Substitutions in a nanobody against a HEPN domain protein

A tyrosine at the end of a helix marked the site on the target, a HEPN domain-containing protein from an unclassified Roseateles. The starting nanobody met it with both CDR1 and CDR3, while CDR2 lay against neighboring helices. All structures and binding outcomes here were computed, and none was measured.

Target: MPVTDKQLKRSAEGLAGEARDEAGRRSAISRVYYAAYHRCLRWERSLPAMSPARTRGGVHRQLIARLQTPDVECDSVLAERSRRLGQLLEDQFRRRVDADYHLQASLSASELDDQLSAAREVFEKCAAPNT

Starting nanobody, numbered sequentially along its chain: QVQLVESGGGLVQAGGSLRLSCAASGSISSIKTMGWYRQAPGKQRELVAAIDPFGITQYADSVKGRFTLSRDNAKNTVYLQMNSLKPEDTAVYYCNVEIIGDYWGQGTQVTVSS

Predicted structure:
């Protein structure tokens, strides 16, 4: 594999530490999202069944929808974790859209910190034992 | 606005190969994730393959090892190389690109005969 989600996360954290202007912060926000996205995608493969949720959007919205609507075979612990991961990823997706596409809007100073905090929780929850 | 031009579909025998391409044009400076979905009659549209701006690919389990997605950033084009085709791969294949929302192509028919 050319790149892992852990390598993406490390790269994104490096960009965040080097950011000196809004363009740098936007780049870090975007890279942090993709790291969290791929981590959630890998975590989802460990579930007893894939969520039946479907949406009209592409792969990002599809994953978020699946995480927020866990399959009935998920026990309450997995279902609650799945819904939390879906909310974290949705929040990060919205920040990524702002960073990537809303070029004329100003991002608040806390957006990068919030993005980093959300991604750390994603990685922690995905690494937690499923038992 | 973004325009998508899909090509490369057609009729092919089982075990054969096809290469789909999707060229994006228009207001395309912000395209991030590109990919292919498919829909067979009476079924829901499903992911086939997607590639993000960092080159990370995602494949449906049913196509892993047989299909390869690649991206030419200079041409804003993705290619889906489909090898070892099976009758169950018969579907309309839709290109998808992400900008602020998702843009979909009109679809290209792939028919695999036994």
């Amino acid at each position: 594999m050319p790149v892992t989600d852990k390598q993406l996360k490390r790269s994104a954290e490096g960009l965040a530490g080097e950011a000196r202007d809004e363009a740098g912060r936007r780049s870090a926000i975007s890279r942090v999202y993709y790291a969290a996205y791929h981590r959630c995608l890998r975590w989802e493969r460990s579930l007893p069944a894939m969520s039946p949720a479907r949406t009209r959007g592409g792969v990002h919205r599809q994953l978020i929808a699946r995480l927020q609507t866990p399959d009935v075979e998920c026990d309450s612990v997995l279902a609650e974790r799945s819904r939390r991961l879906g909310q974290l990823l949705e929040d990060q997706f919205r920040r990524r859209v702002d960073a990537d596409y809303h070029l004329q809007a100003s991002l608040s100073a806390s957006e990068l910190d919030d993005q980093l905090s959300a991604a750390r929780e994603v990685f922690e929850k995905c690494a937690a034992p499923n038992t | 606005q973004v325009q998508l031009v899909e090509s490369g579909g057609g009729l092919v025998q089982a075990g054969g190969s096809l290469r789909l391409s999707c060229a994006a044009s228009g207001s395309i400076s912000s395209i991030k994730t590109m990919g292919w979905y498919r829909q067979a009659p009476g079924k829901q549209r499903e992911l086939v393959a997607a590639i993000d701006p960092f080159g990370i690919t995602q494949y449906a389990d049913s196509v892993k090892g047989r299909f390869t997605l690649s991206r030419d950033n200079a041409k804003n084009t993705v290619y889906l190389q489909m090898n070892s085709l099976k009758p169950e791969d018969t579907a309309v294949y839709y290109c998808n690109v992400e900008i602020i929302g998702d843009y979909w192509g009109q679809g290209t028919q792939v028919t695999v005969s036994s």

The first mutant was Lys32→Tyr/Ala50→Ile/Asp52→Asn. Lys32 had rested on target Asp100 and that tyrosine, Tyr101; Ala50 had touched target Val59; and Asp52 had hydrogen-bonded to target His38. Modeling suggested a large loss of affinity. No reliable pose emerged to explain it.

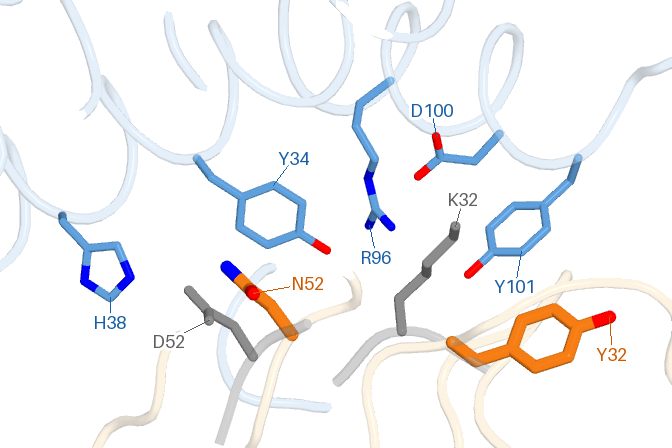
Lys32→Tyr and Asp52→Asn (old side chains gray, new orange) near target Tyr34, His38, Asp100 and Tyr101 (blue). Dashes in these pictures mark polar contacts in a single prediction; some don't hold up in repeat predictions, and the text doesn't count them.

Phe54→Ala/Ile99→Glu/Ile100→Glu replaced a ring lying on target Arg31 and Tyr34, and the isoleucines against target Tyr101. Predicted affinity rose, making this the best design so far. Ala54 and Glu99 made little contact, but Glu100 hydrogen-bonded to target His102 and, through its backbone, Tyr101. These bonds may have offset the lost packing.

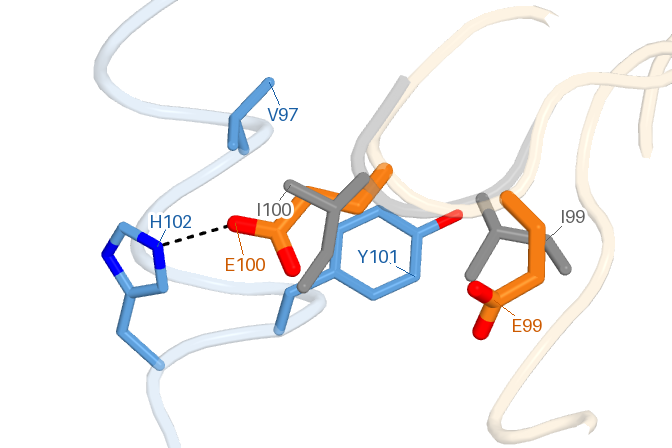
Ile100→Glu and Ile99→Glu near target Val97, Tyr101 and His102.

Next came Ser30→Lys/Asn96→Gly/Asp102→Gly. Ser30's backbone had bonded to target Tyr101, Asn96 had grazed target Gly58, and Asp102 had held that glycine's backbone and formed a salt bridge with target Arg61. The computed effect on binding was strongly negative. The pose became uncertain, perhaps because glycine loosened CDR3 and removed the bridge.

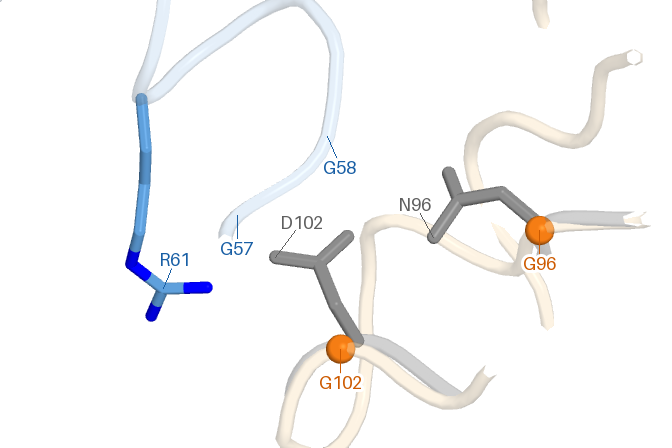
Asp102→Gly and Asn96→Gly, laid onto the earlier pose, near target Gly57, Gly58 and Arg61.

Ser29→Glu/Ser30→Val/Pro53→Met changed the serines beside target Tyr101 and a proline against target Tyr34. The modeled binder appeared to bind far less tightly. It could not be placed with confidence, leaving the cause unclear.

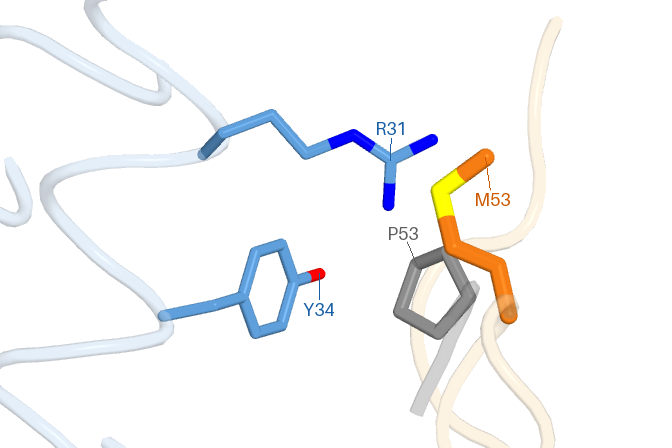
Pro53→Met near target Arg31 and Tyr34.

In Lys32→Ala/Gly101→Arg, the lysine had formed a salt bridge with target Asp100, and the glycine had skimmed target Arg61. Stronger binding was expected, and both substitutions were kept. Neither new residue touched much, but binder Ile31 gained packing and a backbone hydrogen bond with target Tyr101, so the benefit may have been indirect.

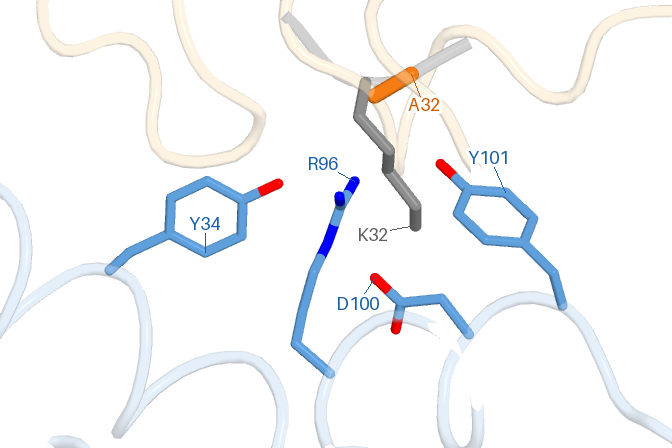
Lys32→Ala near target Asp100 and Tyr101.

Ile31→Ala/Asp52→Ser/Ile56→Thr shortened that isoleucine and the CDR2 residues contacting target His38. The mutant probably bound much worse, by the prediction. Ala31 lost target Tyr101 and Ser52 lost the histidine, although Thr56 now hydrogen-bonded to it. The smaller side chains may have filled the interface poorly.

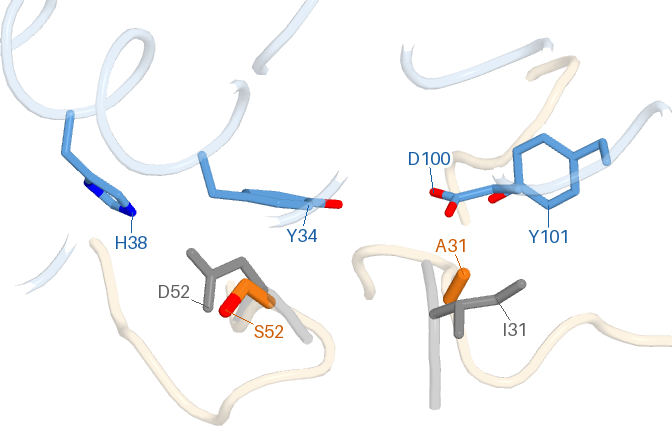
Ile31→Ala and Asp52→Ser near target Tyr34, His38, Asp100 and Tyr101.

Ala54→Thr/Glu99→Met/Glu100→Lys replaced an alanine scarcely reaching target Leu8 and Arg31, and glutamates against target Tyr101 and His102. Modeling suggested a gain in affinity, and this became the best design so far. Thr54 packed against target Leu8 and Tyr34, while Met99 and Lys100 both lay on target Tyr101. Better nonpolar packing was a plausible reason, though no substitution was tested alone.

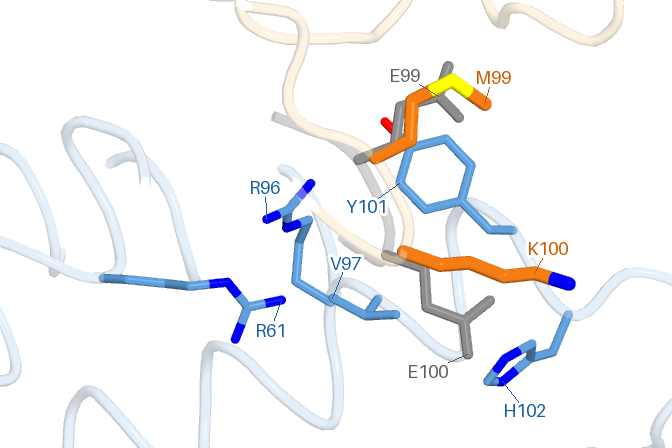
Glu100→Lys and Glu99→Met near target Arg61, Val97, Tyr101 and His102.

In Thr33→Gly/Asp52→Glu/Lys100→Arg, Thr33 had hydrogen-bonded to target Tyr34 and His60, Asp52 had held target His38, and Lys100 had spanned target Val97, Tyr101 and His102. Predicted affinity fell sharply. Glu52 and Arg100 preserved their predecessors' contacts, but Gly33 made no stable ones. That loss, or the longer acid at 52, may have been responsible.

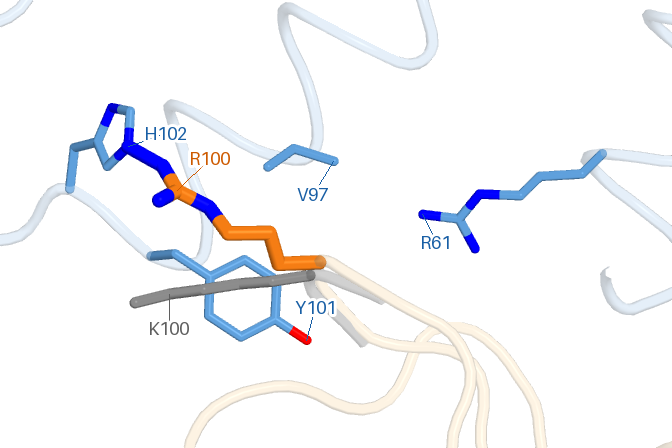
Lys100→Arg near target Arg61, Val97, Tyr101 and His102.

Asp52→Asn/Thr54→Phe altered residues resting on target Tyr34. The computed effect on binding was negative. Asn52 lacked the bond to target His38, and Phe54 traded target Leu8 for Arg31. A neutral amide may have partnered the histidine less well than a carboxylate.

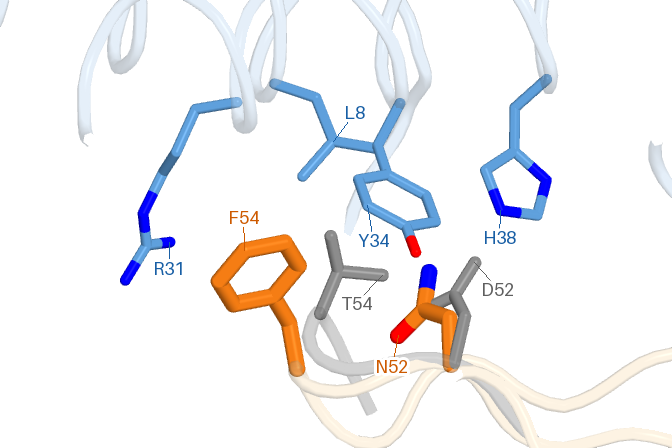
Thr54→Phe and Asp52→Asn near target Leu8, Arg31, Tyr34 and His38.

Asp52→Glu/Thr54→Arg/Ile56→Val reworked the patch covering target Leu8, Tyr34 and His38. In the model, binding appeared much weaker. Glu52 kept the hydrogen bond, but Arg54 sat close to target Arg31, where like charges probably repelled, and Val56 hardly reached the surface.

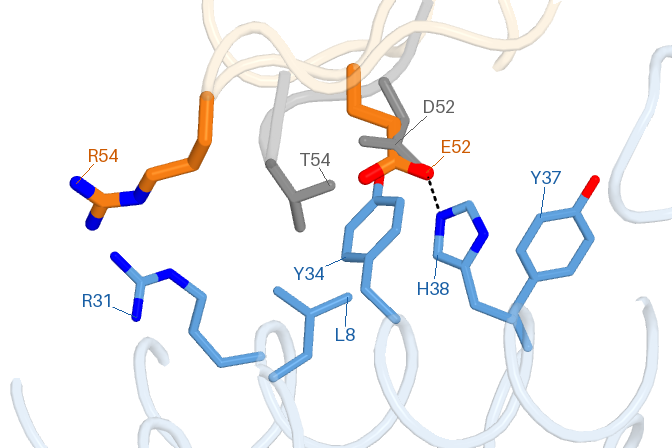
Asp52→Glu and Thr54→Arg near target Arg31, Tyr34 and His38.

Gln58→Phe/Met99→Trp/Asp102→His replaced, respectively, a hydrogen-bond partner of target Tyr37, a packing partner of target Tyr101 and the acid paired with target Arg61. Far weaker binding was expected. No dependable pose was found; bulky rings may have been poor replacements for the polar groups.

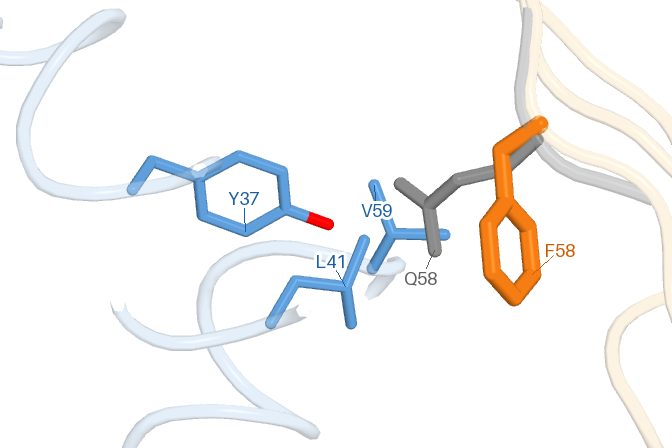
Gln58→Phe, laid onto the earlier pose, near target Tyr37, Leu41 and Val59.

Thr33→Gln/Ile56→Arg/Lys100→Tyr changed residues touching target His60, Leu8 and Val97, respectively. The prediction was that this mutant bound much worse. Gln33 kept target His60 but lost Tyr34, Arg56 exchanged target Leu8 for a bond to Val3's backbone, and Tyr100 packed only against target Tyr101. Reduced nonpolar contact possibly contributed.

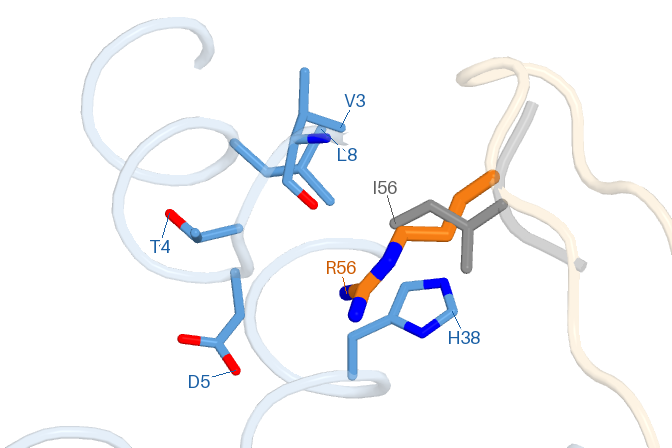
Ile56→Arg near target Val3, Leu8 and His38.

In Ile31→Met/Asp52→Trp, the isoleucine had lain on target Asp100 and Tyr101, and the aspartate had bonded to target His38. Modeling suggested a steep drop in affinity. Met31 added backbone bonds, and Trp52 spread from target Tyr34 to His60 without hydrogen-bonding. Binder Thr33 and Pro53 both lost target Tyr34, suggesting that the ring crowded its neighbors.

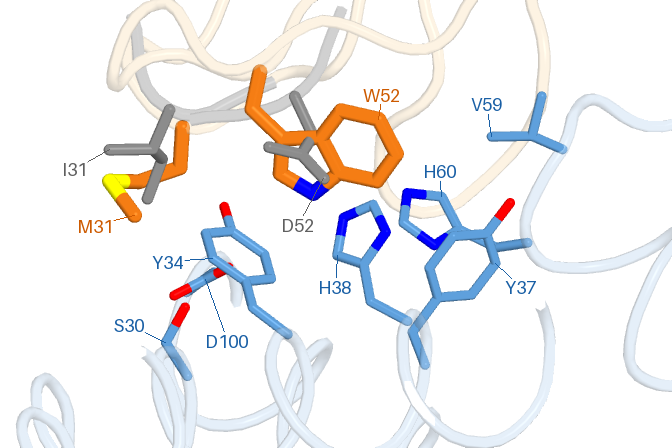
Ile31→Met and Asp52→Trp near target Tyr34, His38, His60 and Asp100.

Ile31→Glu/Asp52→Gly/Pro53→Leu changed the same positions plus the proline on target Tyr34. Computed affinity fell. Leu53 gained contact with target Arg31, but Gly52 gave up target His38 and Glu31 lay near target Asp100. The missing bond and repulsion between acids were likely costs.

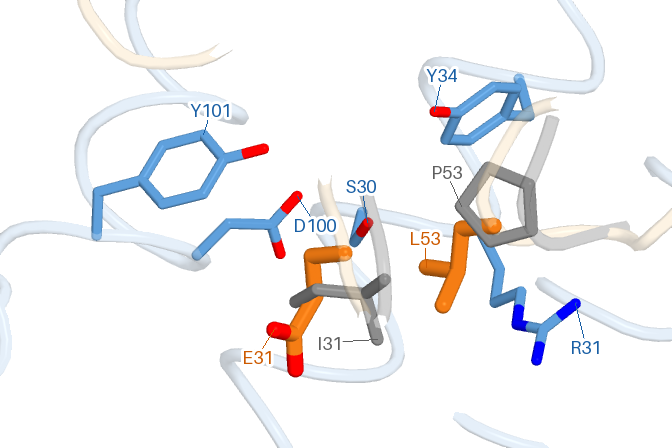
Ile31→Glu and Pro53→Leu near target Arg31, Tyr34, Asp100 and Tyr101.

Asp52→Glu/Lys100→Arg/Asp102→Leu replaced partners of target His38, His102 and Arg61, respectively. The predicted effect on binding was strongly negative. Arg100 added a hydrogen bond to target His102, but Leu102 could only pack against target Gly57 and Gly58, and binder Thr54 left target Leu8 and Tyr34. The lost salt bridge and altered CDR2 fit may both have mattered.

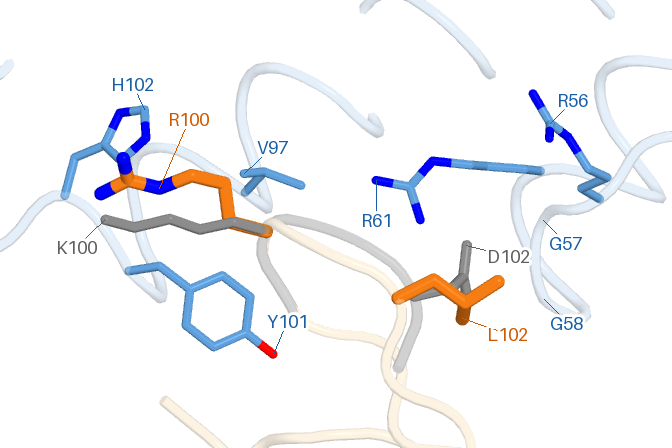
Lys100→Arg and Asp102→Leu near target Gly57, Gly58, Arg61 and His102.

In Ile56→Thr/Arg101→Lys/Asp102→Thr, Ile56 had covered target Leu8 and His38, while Arg101 had brushed, and Asp102 had paired with, target Arg61. Much weaker binding was expected. Lys101 made no lasting contact, and Thr56 and Thr102 merely grazed target Lys6 and Asn130, suggesting that the binder had shifted after losing its anchors.

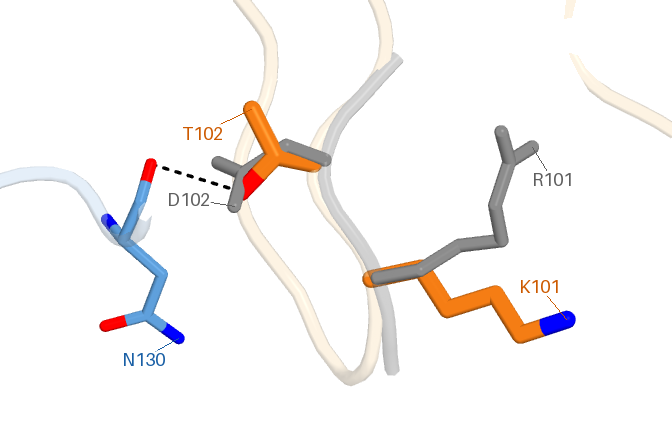
Asp102→Thr and Arg101→Lys, with the old binder laid onto the new pose, near target Asn130.

Ile56→Leu/Lys100→His exchanged the isoleucine on target Leu8 and His38 and the lysine across target Val97, Tyr101 and His102. The mutant probably bound about equally, by the model, and was not kept. Leu56 packed against target Val3 and His38, while His100 retained target Tyr101 and the backbone bond to Arg61, which apparently sufficed.

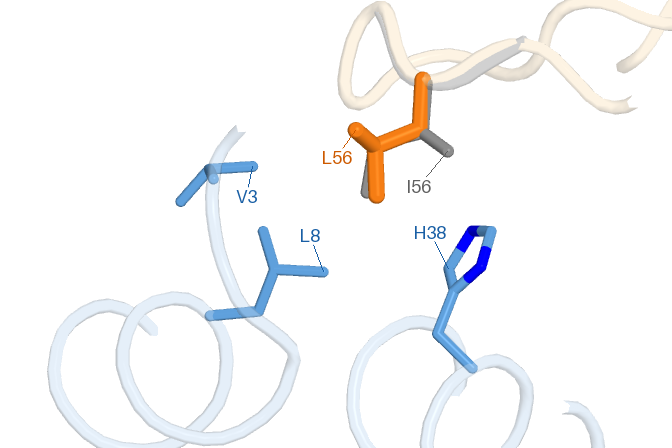
Ile56→Leu near target Val3, Leu8 and His38.

Ala32→Met/Pro53→Ser/Lys100→Glu replaced an alanine grazing target Tyr101, the proline on target Tyr34 and that same lysine. Modeling suggested a gain in affinity, and the substitutions were kept. Met32 remained peripheral, Ser53 hydrogen-bonded to target Arg31, and Glu100 retained target Tyr101 and the backbone bond to Arg61. Binder Glu98 gained a salt bridge to target Arg61, so better pairing with the arginines may explain the gain.

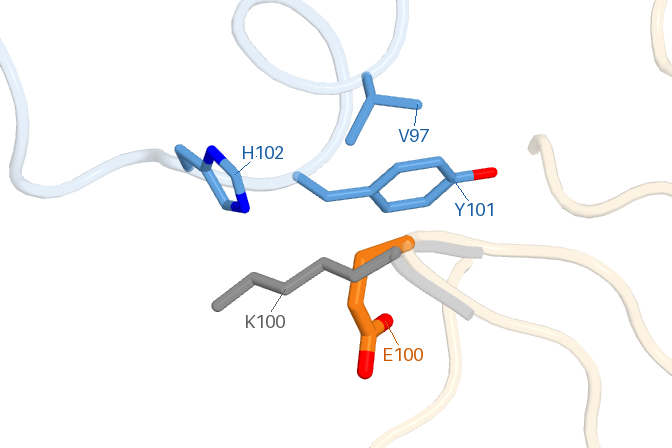
Lys100→Glu near target Val97, Tyr101 and His102.

That mutant was the best overall, with a confidently modeled interface and far stronger predicted binding than the start. It carried Lys32→Met/Pro53→Ser/Phe54→Thr/Ile99→Met/Ile100→Glu/Gly101→Arg.

Final nanobody: QVQLVESGGGLVQAGGSLRLSCAASGSISSIMTMGWYRQAPGKQRELVAAIDSTGITQYADSVKGRFTLSRDNAKNTVYLQMNSLKPEDTAVYYCNVEMERDYWGQGTQVTVSS

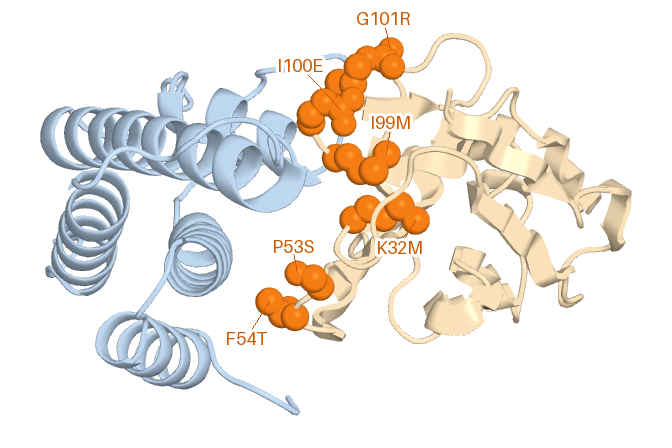
The final complex, with the target pale blue, the binder pale orange and side chains differing from the start as orange spheres.

The predictions favored aspartate at binder position 52, hydrogen-bonded to target His38, and at 102, holding target Arg61 and the Gly58 backbone. Every mutant replacing either fared worse, although always alongside other substitutions. The favored designs also kept Thr33 on target His60, Gln58 on target Tyr37, Ile31 on target Asp100 and framework packing around target Val59.

Around that core, the predictions favored small hydroxyl side chains at binder positions 53 and 54, isoleucine or leucine at 56, and methionine at 99 against target Tyr101. Position 100 accepted either charge, perhaps because its backbone did much of the work. They argued against a positive charge beside target Arg31, an acid at binder position 31 beside target Asp100, and a bulky ring at 52, however much surface it covered.